# Editing a nanobody against a plant repeat protein

The target is a rosid protein annotated as "Pentacotripeptide-repeat region of PRORP domain-containing protein".

Target sequence: MDDVVNQVLAISYIGSEALYNSIIYFFKEARKLTRAVNIFEHMQNSRNLNCRPSIRTYNIIFTAFLSRGSNTYINHMYMETIRSLFRQMVDHGIEPDIYSLNYVIKGYVLSLHVNDALRIFHQMGVLCNEMKSKGFIPSSTSYNSLVNALALNGEVEEALKYLWEMIEKQRSAEFITYGTVLDEICRQGKVGEAMRLLKEFLEIDLLNGHTYRKLLYVLEDDYGDSSAHSQFR

Starting nanobody, numbered sequentially rather than by an antibody scheme: QVQLVESGGGLVQAGGSLRLSCAASGSDSIIYVMGWYRQAPGKQRDFLAVISTDGDTRYADSVKGRFTISRDNAKNTAYLQMNSLKVEDTAVYYCAALQRPLSPEIYWGQGTQVTVSS

All structures and binding effects here come from computation, not from measurement.

1. The first round makes L98I and P104M in the binder's CDR3. L98 rests on target M77, while P104 lies against target L33 and T34 and hydrogen-bonds through its backbone to Y78. With these edits in place, the target is predicted to be engaged about as well as by the parent, so the starting design stays. I98 adds target Y78, and M104 trades T34 for F65 and R68, but binder R100 loses its salt bridge to target E41. The gains and losses may cancel.

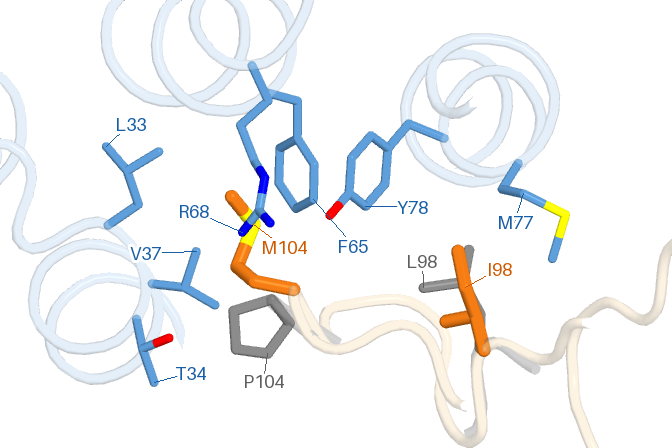
P104M and L98I, with old side chains in gray, new ones in orange, and target residues including L33, F65, M77 and Y78 in blue. Here and below, any dashes link polar atoms that lie close in one sampled model; the text follows the consensus of the predictions, so the two can differ.

2. Next come S29G in CDR1 and R58N in CDR2. S29 has no steady contact with the target, and R58 only grazes its H76. The edited binder is a weaker predicted hit than the parent and is dropped. N58 hydrogen-bonds to the backbone of target S111 and touches L112, while the binder's R100 salt bridge disappears again. That loss, or extra loop flexibility from glycine, could outweigh the new contacts.

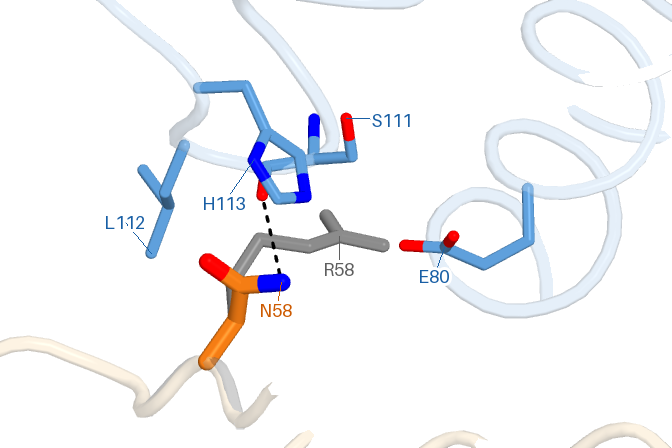
R58N near target S111, L112 and H113, with the old binder laid onto the new pose.

3. This round combines Y32F, Y59F, L98D and I106V. Binder Y32 leans on target E80, L98 on M77, and I106 on I74, M77 and Y78, while Y59 has no lasting partner. The set is expected to weaken the complex greatly, and the parent stays. No reliable binding arrangement emerges. L98D is a plausible cause, since burying a charge against methionine is costly, but it is not tested alone.

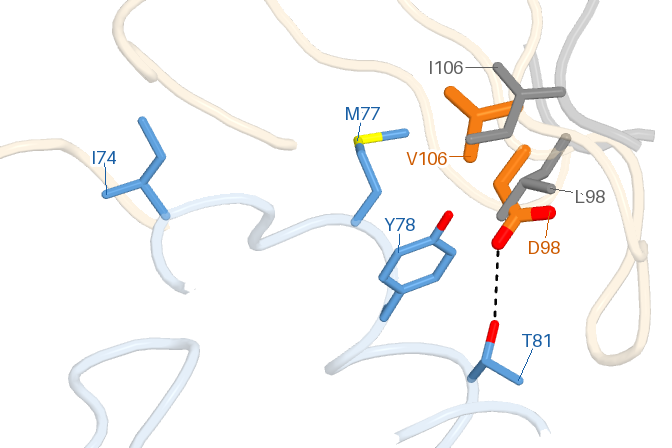
I106V and L98D beside target I74, M77, Y78 and T81.

4. The edits are V33L, Y59F, R100H and P104S. In the parent, V33 touches target M77 and E80, R100 pairs with E41, and P104 covers L33 and T34. Here the edits sharply lower predicted binding and are discarded. The binder cannot be placed with confidence, so its new contacts are unknown. Histidine is shorter than arginine and usually neutral, and serine lacks proline's rigid, nonpolar ring, so either could loosen CDR3's hold.

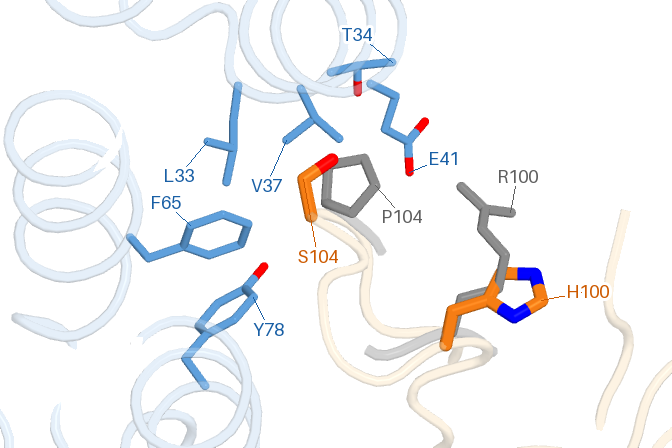
P104S and R100H near target L33, T34 and E41, with the variant laid onto the parent's pose.

5. CDR3 now takes L98F, L102I, P104F and I106R. L102 sits against target F40 and L85, and the other old residues cover target L33, T34, I74, M77 and Y78. With these edits in place, modelled engagement is far worse than the parent's, and none is kept. There is no dependable pose to inspect. The new rings may crowd the interface, and arginine brings charge to a largely nonpolar patch.

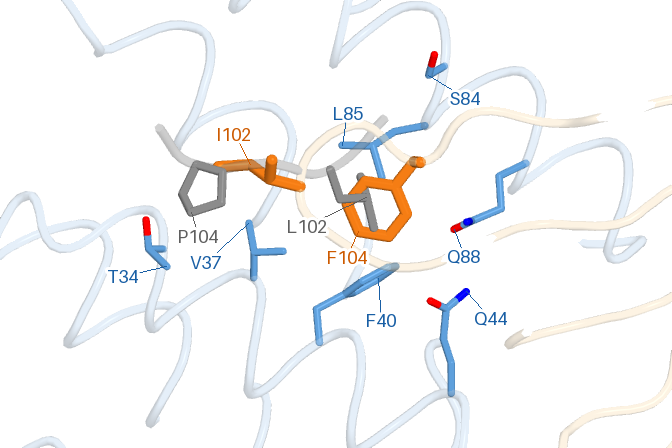
L102I and P104F with target T34, V37, F40 and L85.

6. This round tries Y32F, G35F, R58N and A96M. Binder Y32 contacts target E80, R58 brushes H76, and G35 and A96 just reach M77. The resulting binder is a far weaker predicted hit, so the parent is retained. Its position on the target is uncertain. One reading is that the tiny residues at 35 and 96 leave room for target M77, and larger ones take that room away.

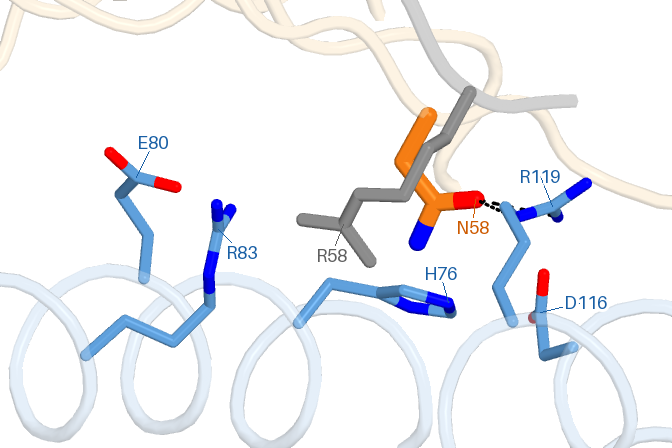
R58N with target H76, E80, R83 and D116.

7. The next pair is D56R in CDR2 and P101V in CDR3. D56 makes no consistent target contact, and P101 has a backbone hydrogen bond to target T81. The pair is expected to strengthen the complex, and this design becomes the parent. R56 forms a salt bridge with target E80 and lies along R83, despite their like charges. V101 keeps the backbone bond and adds target S84. Elsewhere, binder Y32 gains a hydrogen bond to S84, and binder L102 reaches target V37 and F65. Charge pairing and a better-seated CDR3 may both contribute.

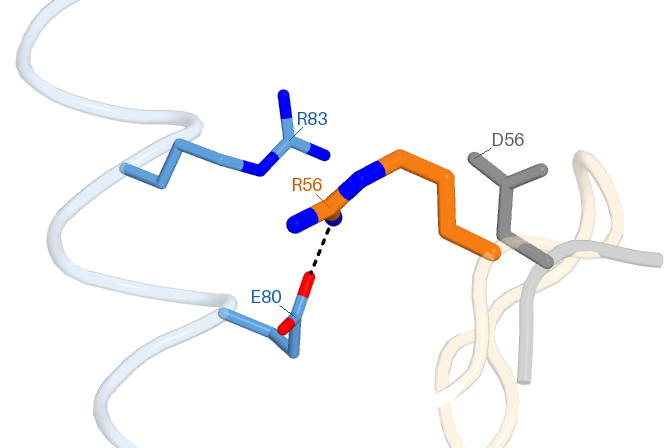
D56R beside target E80 and R83.

8. The new parent receives Y32F, S52N, R58N and I106P. Y32 hydrogen-bonds to target S84 and the E80 backbone, S52 skims E80, R58 bonds to H113, and I106 covers I74, M77 and Y78. Here the edits raise predicted binding, and all are carried forward. N52 and N58 hydrogen-bond to target E80, with N58 also holding H113. F32 nestles against target E80, T81 and S84, P106 keeps I74 and Y78, and binder E105 gains a salt bridge to target R68. The richer polar network may help, though no single edit can take the credit.

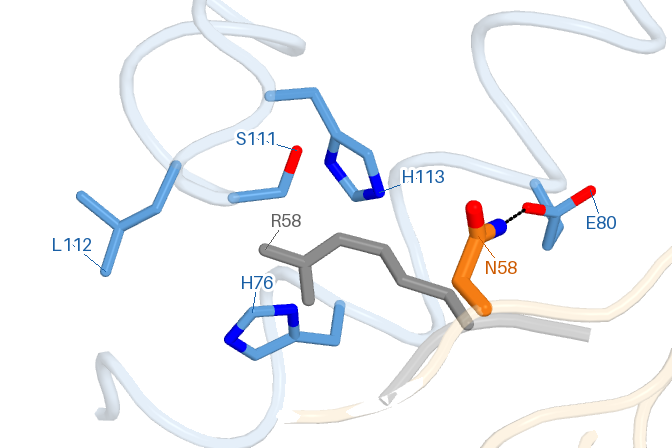
R58N among target H76, E80, L112 and H113.

9. N52S and N58F replace the asparagines that bond to target E80 and, in N58's case, H113. With both in place, the target is predicted to be engaged about as well as by the parent, which stays. S52 hardly reaches E80, while F58 spreads over target H76, L112 and H113. Binder P106 also loses target I74. Aromatic packing seems to make up for the missing hydrogen bonds, suggesting that those bonds are replaceable.

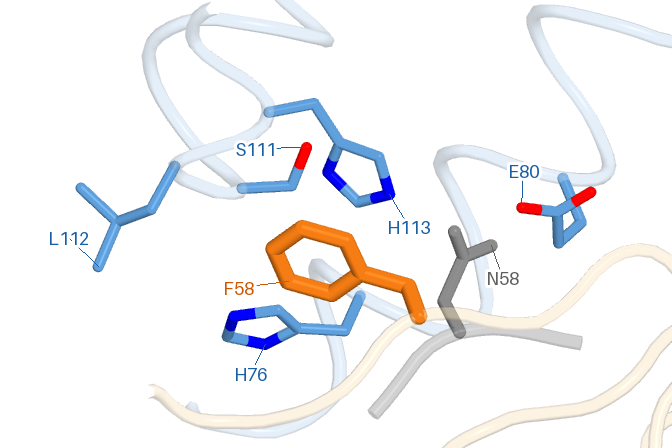
N58F with target H76, E80, L112 and H113.

10. This round makes V50A, L98I, V101W and P104L. V50 touches target M77, L98 touches M77 and Y78, V101 meets T81 and S84, and P104 rests on L33 and T34. This binder is a much weaker predicted hit than the parent and is set aside. W101 reaches target L85 and Q88, and L104 adds V37 and F65. However, A50 nearly lets go of target M77, and binder F32, N58 and L102 lose their links to S84, E80 and L85, respectively. The larger side chains may win their contacts by displacing more useful ones.

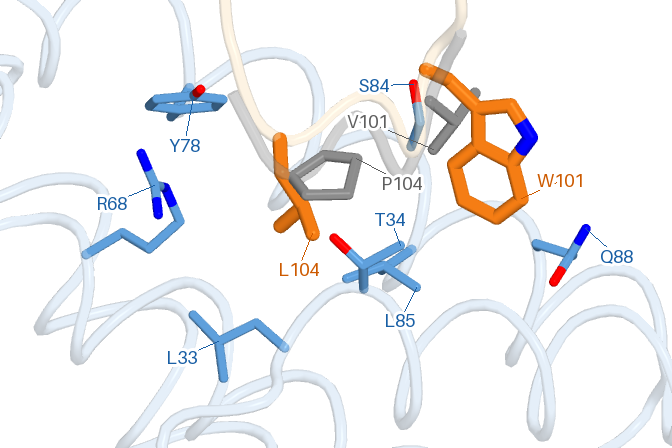
P104L and V101W against target L33, T34, S84, L85 and Q88.

11. Next are L102I and E105Q. L102 fills a hydrophobic patch of target V37, F40, F65 and L85, while E105 has a salt bridge to target R68 and a backbone bond to Y78. The edits are expected to weaken the complex and are not kept. I102 touches the same residues, and Q105 preserves the backbone bond but loses the salt bridge. The missing charge is the likeliest cause, though isoleucine's shape may matter too, as binder V101 shifts its packing from target T81 to L85.

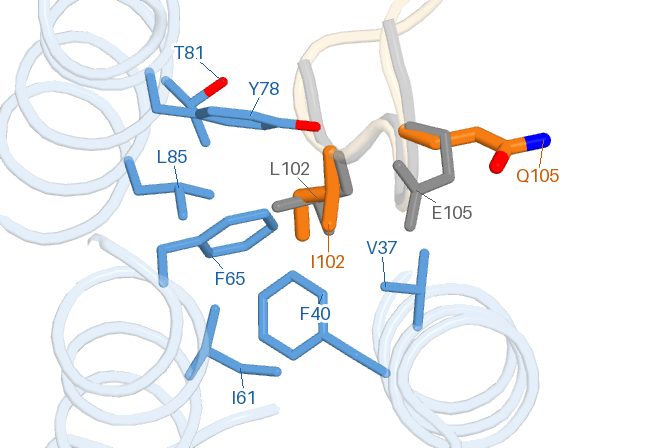
L102I and E105Q with target V37, F40, F65, Y78 and L85.

12. CDR2 takes D54T and N58L. D54 only brushes target R87, and N58 hydrogen-bonds to target E80 and H113. Here the edits keep predicted binding roughly steady, and the parent is unchanged. T54 has no stable contact, L58 settles against target H76 and H113, and binder P106 slips off target I74. As with phenylalanine, nonpolar contact at position 58 appears able to stand in for hydrogen bonding.

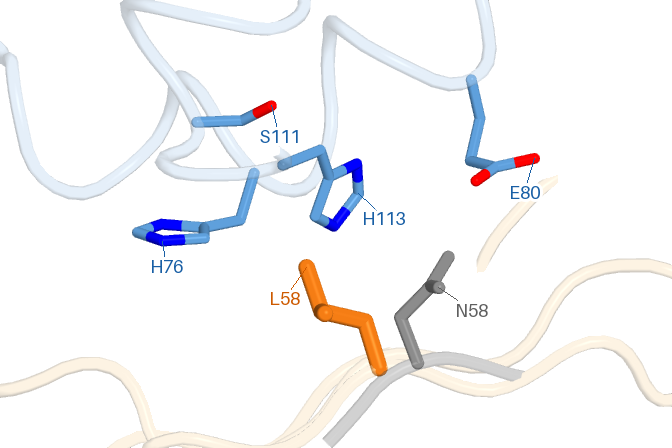
N58L near target H76, E80 and H113.

13. This round pairs F32Y with R56F. F32 lies against target E80, T81 and S84, and R56 pairs with E80 while touching R83. With these edits in place, computed engagement is worse than the parent's, so both are dropped. F56 touches E80 and R83 but cannot form a salt bridge. Y32 bonds to the E80 backbone but gives up T81 and S84, and binder N58 loses its bond to E80. Losing the charge pair probably hurts, although the tyrosine may share the blame.

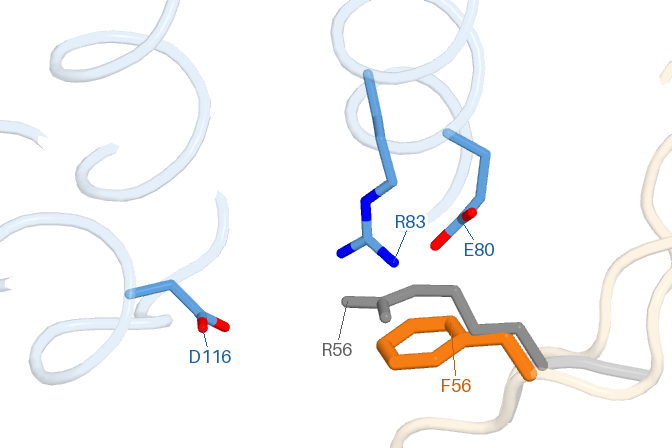
R56F beside target E80, R83 and D116.

14. The edits are F32Y, A96F, L102T and P106M. F32 sits by target E80, T81 and S84, A96 touches M77, L102 occupies the patch around F40, and P106 meets I74 and Y78. The binder carrying them is a far weaker predicted hit, and the parent stands. No trustworthy complex is modelled. Threonine may be too small and polar for its patch, and phenylalanine too large beside target M77.

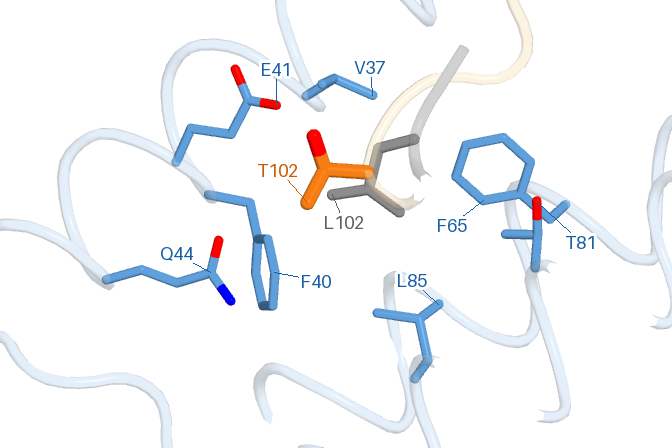
L102T near target V37, F40, F65 and L85, with the variant laid onto the parent's pose.

15. Now come V50K, A96V, A97L and L102F. V50 and A96 contact target M77, A97 grazes it, and L102 touches target V37, F40, F65 and L85. The combination is expected to weaken the complex severely and is rejected. The pose is too uncertain for contacts to explain why. Added bulk and a lysine charge around M77 are reasonable suspects, as is a ring where leucine fitted.

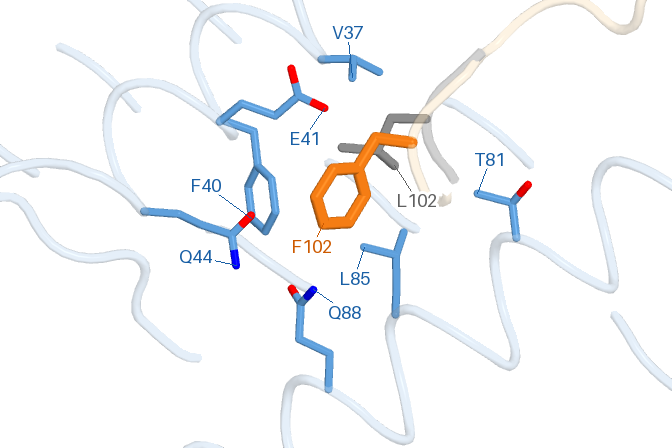
L102F with target V37, F40, T81 and L85.

16. This round makes N52G, A96L, V101I and P104R. N52 bonds to target E80, A96 meets M77, and V101 touches T81 and S84. P104 covers target L33 and T34, with backbone bonds to R68 and Y78. Here the edits lower predicted binding by a wide margin, and the parent stays. The variant finds no convincing placement. Leucine may crowd target M77, and arginine may be repelled by target R68, but the effects cannot be separated.

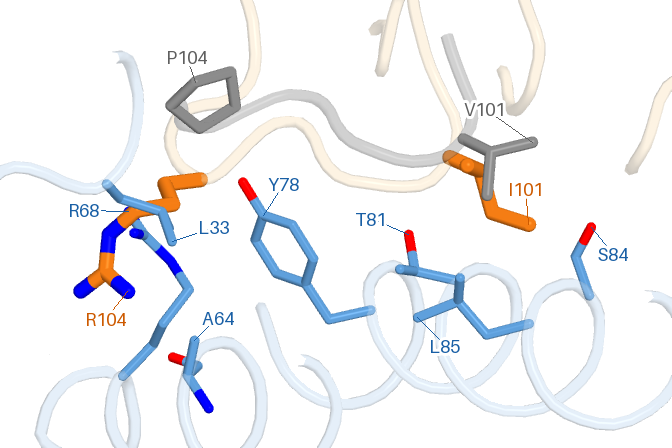
V101I and P104R near target L33, R68, T81 and S84, with the variant laid onto the parent's pose.

The best design comes from round 8 and carries Y32F, S52N, D56R, R58N, P101V and I106P. It is predicted to bind far better than the starting nanobody, with moderate confidence in its modelled interface.

Final sequence: QVQLVESGGGLVQAGGSLRLSCAASGSDSIIFVMGWYRQAPGKQRDFLAVINTDGRTNYADSVKGRFTISRDNAKNTAYLQMNSLKVEDTAVYYCAALQRVLSPEPYWGQGTQVTVSS

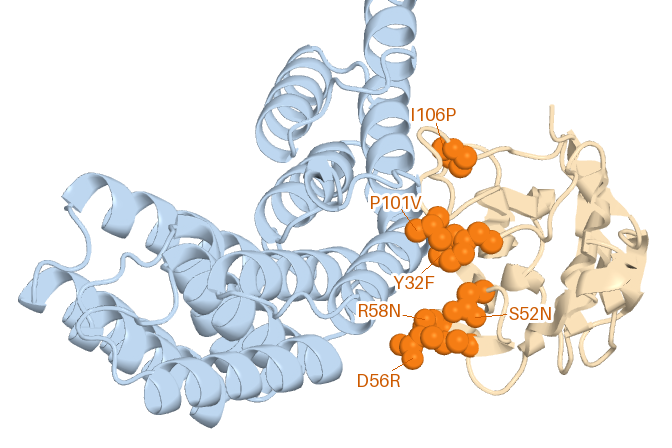
The final complex, with the target in pale blue, the binder in pale orange, and side chains that differ from the start as orange spheres.

The predictions favor a binder that fits closely around target Y73, I74, H76, M77 and Y78. Framework residues Y37, R45, F47 and W108 share that job with the compact nonpolar side chains of V33, V50, A96, L98 and P106. In CDR3, leucine at 102 suits the target's V37, F40, F65 and L85 patch, while backbone hydrogen bonds tie the loop to target R68, Y78 and T81. Binder F32 and V101 supply nonpolar cover for target T81 and S84.

Around this core, the predictions favor complementary charges: binder R56 facing target E80, E105 facing R68, and R100 facing E41. Position 58 is more forgiving, with asparagine, phenylalanine and leucine appearing in comparable designs.

The changes to avoid are removing those charges, adding charge to the nonpolar core, and adding bulk around target M77. Every variant that enlarges binder A96 is predicted to bind far worse, though each also carries other edits. Larger CDR3 side chains deserve caution too, since touching more of the target need not improve predicted binding.